The target was Pcc1, a KEOPS complex subunit from Methanolobus: MLLITNSVFDTPAAPSIYRSLKPELETMITDRSSVDMVVEGRFLYLIVRSDDLVAMRSTLNTWLRLIQVAFETASCLA

The starting design was an 87-residue minibinder: QEEEEEEEKKKKRVLIVMIVNGEDGGDDLVDIKEIIKKVEKELKEVEKEEETEESRNRKIVLILLLDALRAMPKSNLPFIFFVEVEN

A model of the two together, with the target as the first chain:
């Protein structure tokens, strides 16, 4: 069983969020989940892949919260 | 004939679309708490079903959707959430 989640965010802050979180992508490497983040214009994509539901839930919750914090930070500075 | 059932068994994709409070909701007010309640109710119904590959996949999708809804409660950041389950 392979699980894939795809979260698409629509905000002019997408490039700023990506730049803030890119170091975390390189630091938070795990064998049980794969995380990719892509920016296209004002769209930010969070893609999580895992074969384990527990790992998917943990990874998804972590990254959704990171995106929310980065978005709130970008909104304060813009 | 019954080809549709066989194709559903080969690969299942579930697409779920959600907009979080990111708009000025005059006429189209979206209450995330009500959406969460609806998804929780649907999960309870799926849990009563006999466990099949289909009901297990739907349960997984609902669990992940609840996680996403609960993780993003305060943001004025609209997002769309997709879940795929491949066997």
């Amino acid at each position: 069983m392979l699980l894939i989640t795809n979260s698409v965010f629509d905000t002019p802050a997408a490039p700023s969020i990506y730049r803030s979180l890119k170091p975390e992508l390189e630091t938070m490497i795990t064998d049980r989940s794969s995380v990719d983040m892509v920016v296209e214009g004002r769209f930010l994509y969070l893609i999580v892949r895992s074969d384990d539901l527990v790992a998917m839930r943990s990874t998804l919750n972590t990254w959704l919260r990171l995106i929310q914090v980065a978005f709130e930070t970008a909104s304060c500075l813009a | 004939q019954e080809e549709e059932e066989e194709e559903e068994k080969k690969k299942k994709r579930v697409l779920i679309v959600m907009i979080v409070n990111g708009e000025d909701g005059g006429d189209d007010l979206v209450d995330i708490k009500e959406i969460i309640k609806k998804v929780e109710k649907e999960l309870k119904e799926v849990e009563k079903e006999e466990e099949t590959e289909e009901s297990r996949n739907r349960k997984i999708v609902l669990i992940l959707l609840l996680d996403a809804l609960r993780a993003m409660p305060k943001s004025n950041l609209p997002f769309i959430f997709f879940v795929e389950v491949e066997n």

The site combined a target strand, Leu2 to Asp10, with a helical face running from Leu53 to Phe71. The binder's second strand paired with the target strand through backbone hydrogen bonds, while its third helix lay against the helical face. All structures and binding outcomes here are computational predictions, presumably reasonable but not measured.

Each mutant was built on the best design so far, the incumbent. The first combined I63E, L64V and E84V. On the binder's helix, Ile63 met target Arg57 and Leu64 met target Leu53 and Met56; on its strand, Glu84 paired with target Ile4. According to the model, binding decreased. Both new helix residues only grazed the target, suggesting lost hydrophobic packing.

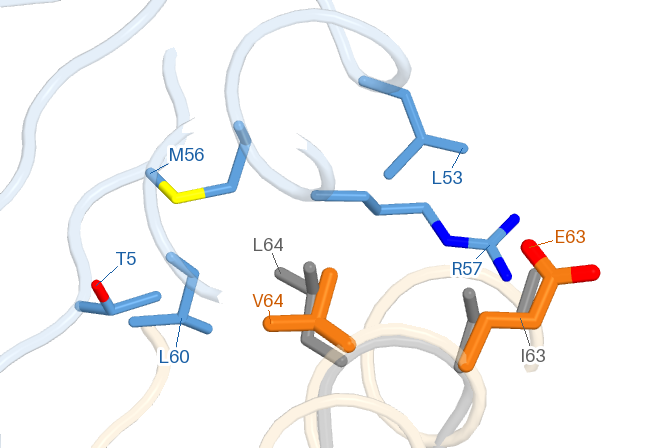
L64V and I63E near target Leu53, Met56 and Arg57, with old side chains gray, new ones orange and target residues blue. Here and below, any dashes link polar atoms that lie close in one sampled model; a bond that most other predictions lack is treated as absent in the text.

D67E, S75K and F79W changed a salt bridge to target Arg57, a loop serine near target Gln68, and a strand contact with target Phe9. They had no clear effect on predicted binding. The bridge and aromatic contact survived, and new contacts with target Asn61 and Glu72 brought no evident benefit.

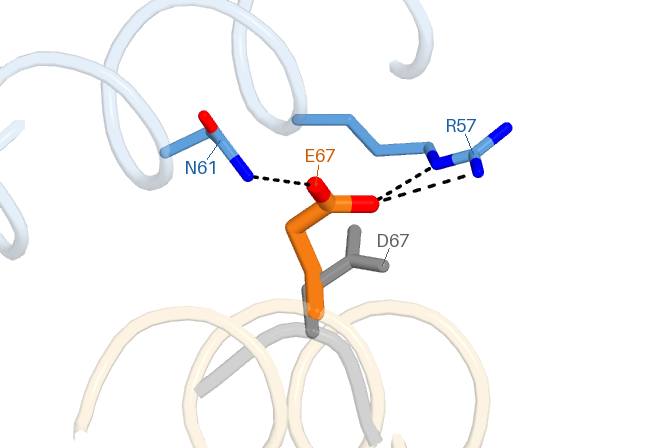
D67E beside target Arg57 and Asn61.

Next came N76F, F79I and F81L. Binder Asn76 had brushed target Phe71, Phe79 had met target Phe9, and Phe81 had rested on target Thr5 and Leu60. Modelled binding moved downward. The smaller Leu81 no longer reached the target helix, a plausible cause, though a backbone bond to target Asp10 also disappeared.

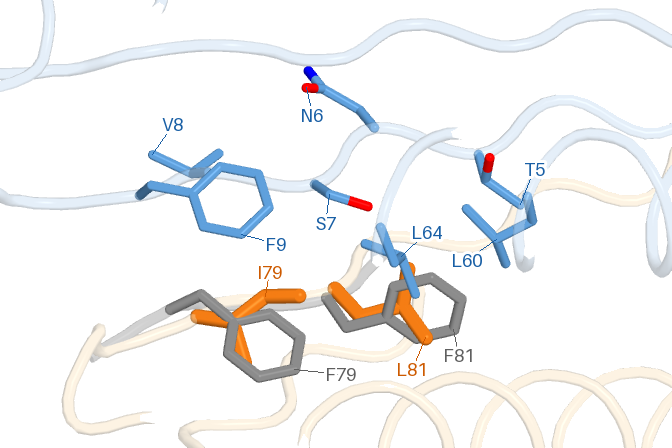
F81L and F79I with target Thr5, Ser7, Phe9 and Leu60.

L64I, A68S, R70Q and E84D altered the leucine on target Leu53 and Met56, helix residues skimming target Leu64 and Arg65, and the partner of target Ile4. They produced a predicted loss in binding. Those contacts persisted, leaving the loss unexplained.

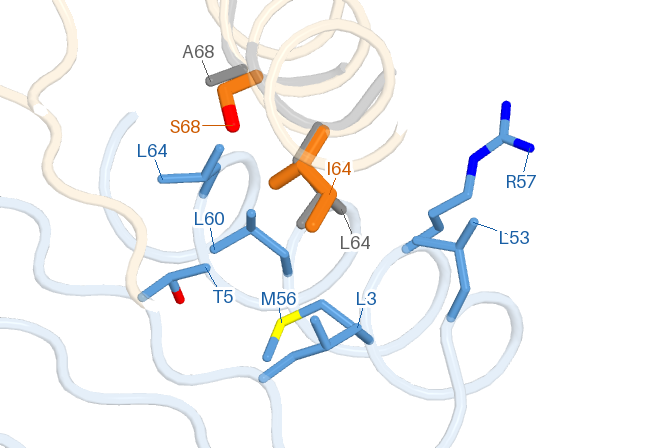
L64I and A68S facing target Leu53, Met56, Leu60 and Leu64.

F79L, E84D, V85I and E86Y all lay on the binder's strand, opposite target Phe9 and Met1 to Ile4. According to the model, binding was essentially unaffected. Leu79 added target Ser7 and Tyr86 added target Ile4, while the backbone pairing held, which probably explained the tolerance.

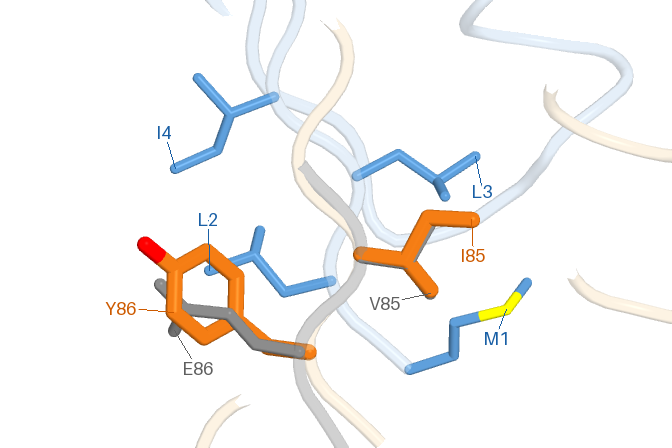
E86Y and V85I alongside target Met1 to Ile4.

E49K, P73A and I80T replaced a loop residue without lasting target contact, a helix proline brushing target Gln68, and a strand residue paired with target Val8. They improved predicted binding, and this mutant became the incumbent. Thr80 kept the pairing, while neither Lys49 nor Ala73 steadily touched the target. Binder Met72 traded target Gln68 for Phe9, and binder Phe81 gained target Ser7. The interface may have settled differently, but no single mutation could be credited.

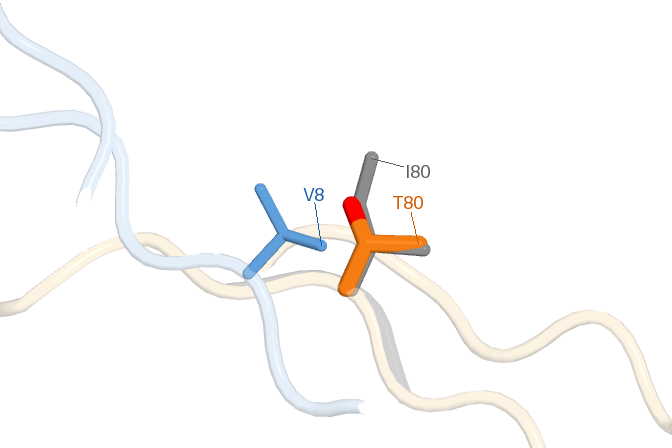
I80T opposite target Val8.

A68V, N76K, P78N and T80I changed an alanine near target Leu64, an unengaged loop residue, and the backbone partners of target Asp10 and Val8. Modelled binding moved neither up nor down. Val68 pressed against target Leu64 and both pairings remained. Restoring isoleucine without an overall cost suggested that Thr80 was not essential.

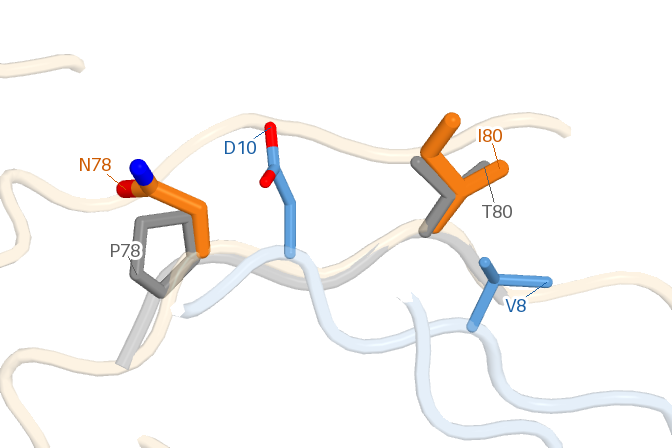
P78N and T80I with target Asp10 and Val8.

K74D, F81R and E84D replaced a helix lysine near target Gln68 and Glu72, the ring on target Thr5, Ser7 and Leu60, and the partner of target Ile4. They produced a large predicted loss. The binder shifted, and although Asp74 formed a salt bridge with target Arg65, Arg81 and Asp84 lost steady contact. The ring's largely nonpolar seat probably could not accommodate a charge.

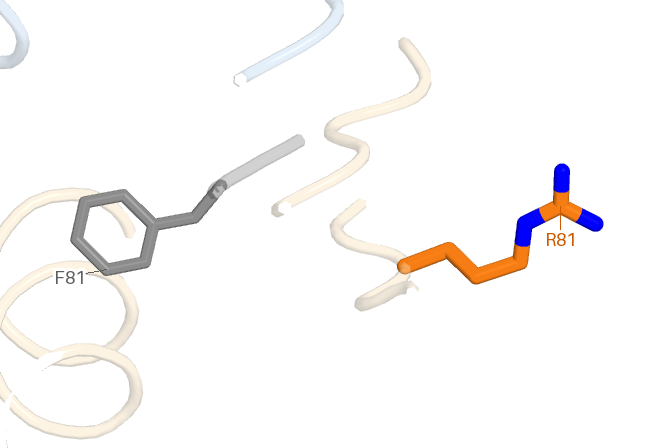
F81R, with the old binder superimposed on the mutant's pose.

L64K, F79M, V83N and E84G changed the helix contact with target Leu53 and Met56, plus strand residues facing target Phe9, Thr5 and Ile4. According to the model, binding decreased sharply, and the binder could not be placed reliably. Burying lysine and loosening the strand with glycine were both plausible causes.

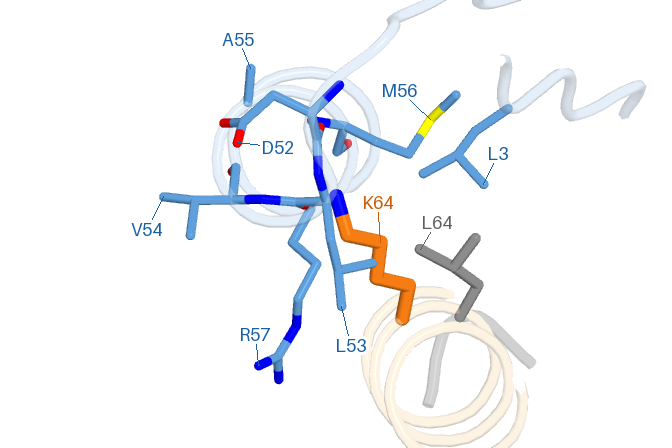
L64K overlaid on the earlier pose, among target Leu3, Leu53, Met56 and Arg57.

Another mutant carried I60E, A68G, K74P and T80V. Binder Ile60 had nestled against target Met1, Leu3 and Leu53; the others lay by target Leu64, Gln68 and Val8, respectively. The set impaired predicted binding. Glu60 kept only target Leu53, suggesting that charge suited this greasy patch poorly, and glycine and proline may have weakened the helix.

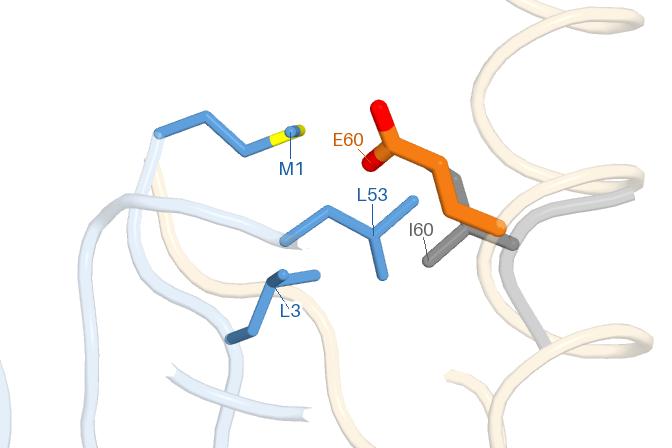
I60E with target Met1, Leu3 and Leu53.

R56V, K74E and T80V altered helix residues glancing off target Met1, Gln68 and Glu72, and the partner of target Val8. Computed binding stayed about level. Val56 made no lasting contact, Glu74 remained peripheral and Val80 kept its backbone bond, so apparently little was at stake.

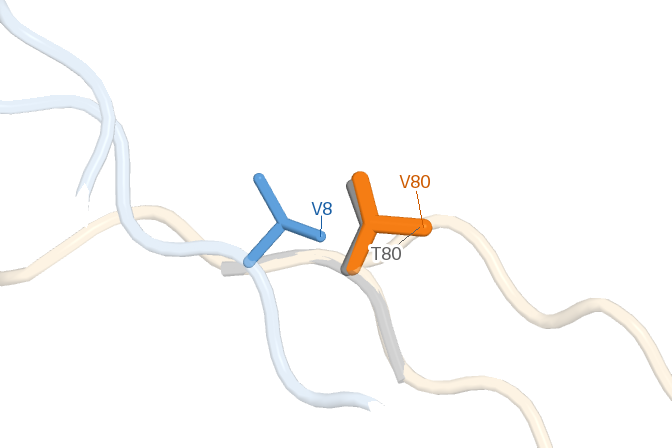
T80V opposite target Val8.

L77M, P78N, F82E and E84Q changed the loop leucine against target Phe9, Thr11 and Phe71, and the partners of target Asp10, Asn6 and Ile4. They produced no net change in predicted binding. Met77 filled the same spot, and Gln84 added packing against target Ile4. Glu82 kept its backbone bond but lost the ring's contacts with target Asn6 and Val8, which therefore seemed dispensable.

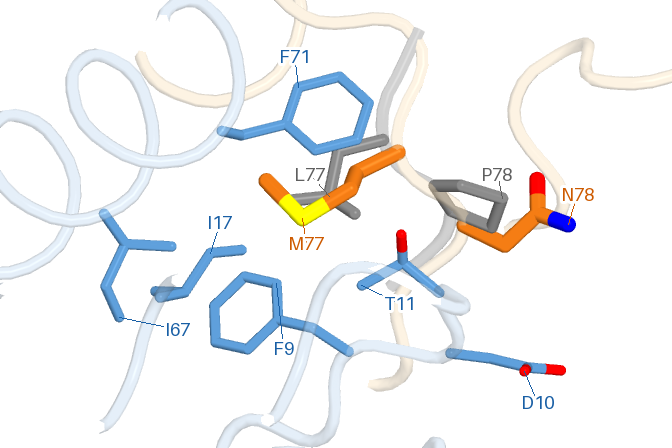
L77M and P78N near target Phe9, Asp10, Thr11 and Phe71.

D67K, L77R and F82M replaced the salt bridge to target Arg57, that same loop leucine, and the ring over target Asn6 and Val8. They severely impaired predicted binding, leaving no trustworthy arrangement of the complex. Since position 82 had tolerated glutamate, the likelier causes were Lys67 repelling target Arg57 and Arg77 entering a hydrophobic patch.

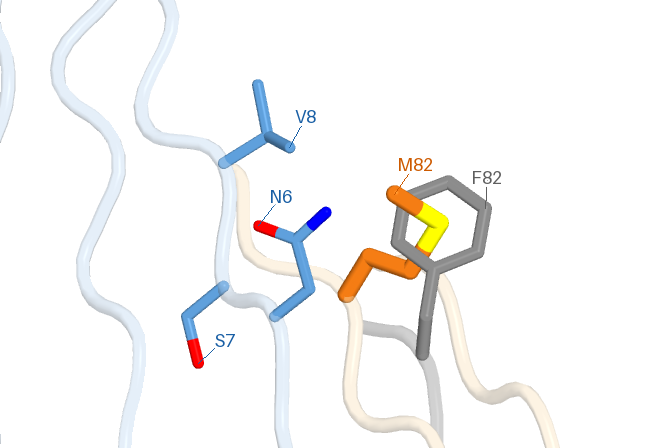
F82M beside target Asn6, Ser7 and Val8.

A68W, K74Y and F81N changed light helix contacts around target Leu64 and Gln68, and the ring reaching target Leu60. Modelled binding moved steeply downward. Trp68 leaned on target Leu64, but Asn81 merely skimmed target Asn6 and Ser7, again pointing to a need for nonpolar bulk there.

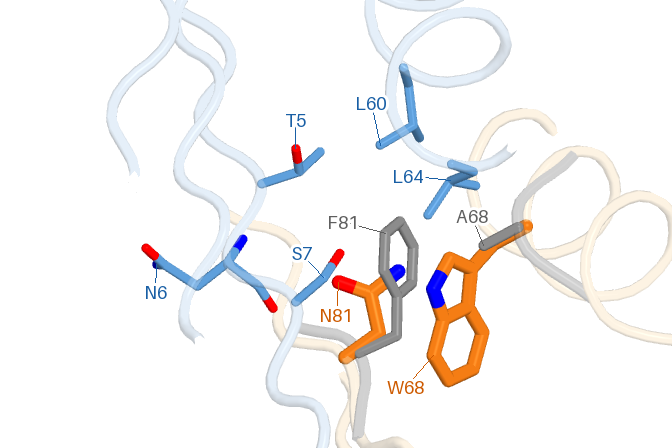
F81N and A68W with target Thr5, Ser7, Leu60 and Leu64.

L64M, L77I, F81L and E84L swapped residues facing target Met56, Phe71, Leu60 and Ile4, respectively. They produced a large predicted loss, with no dependable pose to inspect. All the replacements were hydrophobic, so shape probably mattered too.

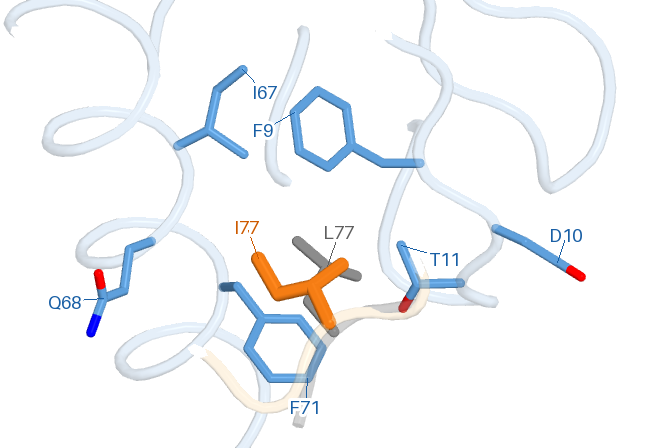
L77I among target Phe9, Thr11, Ile67 and Phe71.

A71V, P78N, E84Q and E86I changed a helix alanine on target Leu64 and the backbone partners of target Asp10, Ile4 and Leu2. According to the model, binding increased, making this mutant the incumbent. The pairings held, and Val71 reached target Arg65 as well as Leu64. P78N and E84Q had appeared in neutral mutants, so fuller packing by Val71 or the strand preference of Ile86 seemed likelier explanations, though neither was isolated.

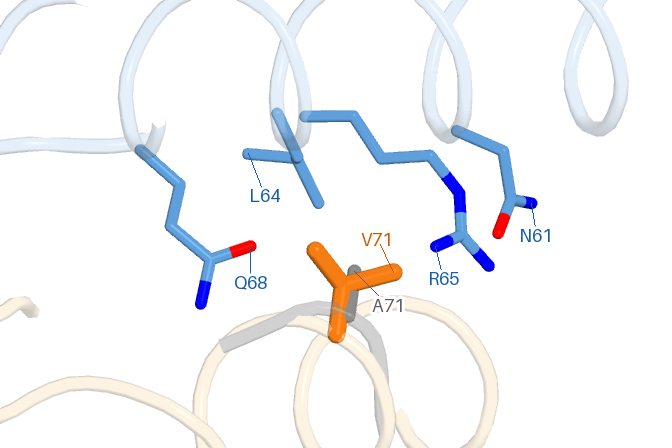
A71V near target Asn61, Leu64, Arg65 and Gln68.

That mutant was the best overall, with a confidently modelled interface and better predicted binding than the start. It carried E49K, A71V, P73A, P78N, I80T, E84Q and E86I: QEEEEEEEKKKKRVLIVMIVNGEDGGDDLVDIKEIIKKVEKELKEVEKKEETEESRNRKIVLILLLDALRVMAKSNLNFTFFVQVIN

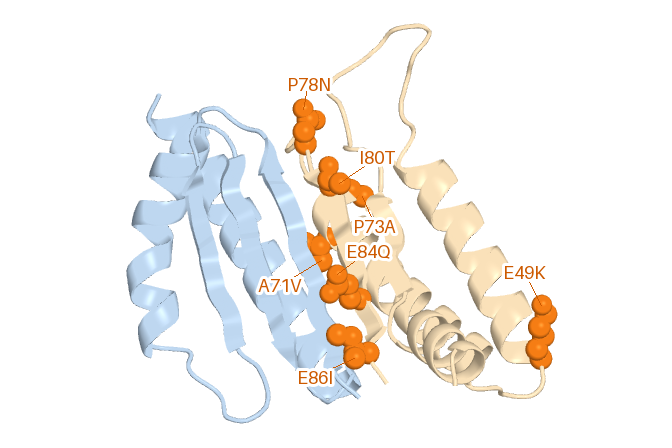
The final complex, with the target pale blue, the binder pale orange and the changed side chains as orange spheres.

The predictions favored a binder strand paired along target Leu2 to Asp10, through positions 78, 80, 82, 84 and 86, where side chains could vary considerably. The hydrophobic contacts looked more demanding, although mutations always came in groups. Every mutant that lost binder Phe81 or Leu64 fared worse, even with nonpolar replacements. The preferred binder also had isoleucine at 60, leucine or methionine at 77, hydrophobic residues at 79 and 85, an acid at 67 facing target Arg57, and possibly valine at 71. The predictions argued against charges at binder positions 60, 63, 64, 77 and 81, a positive residue at 67, and probably new glycines or prolines in the contacting helix and strand.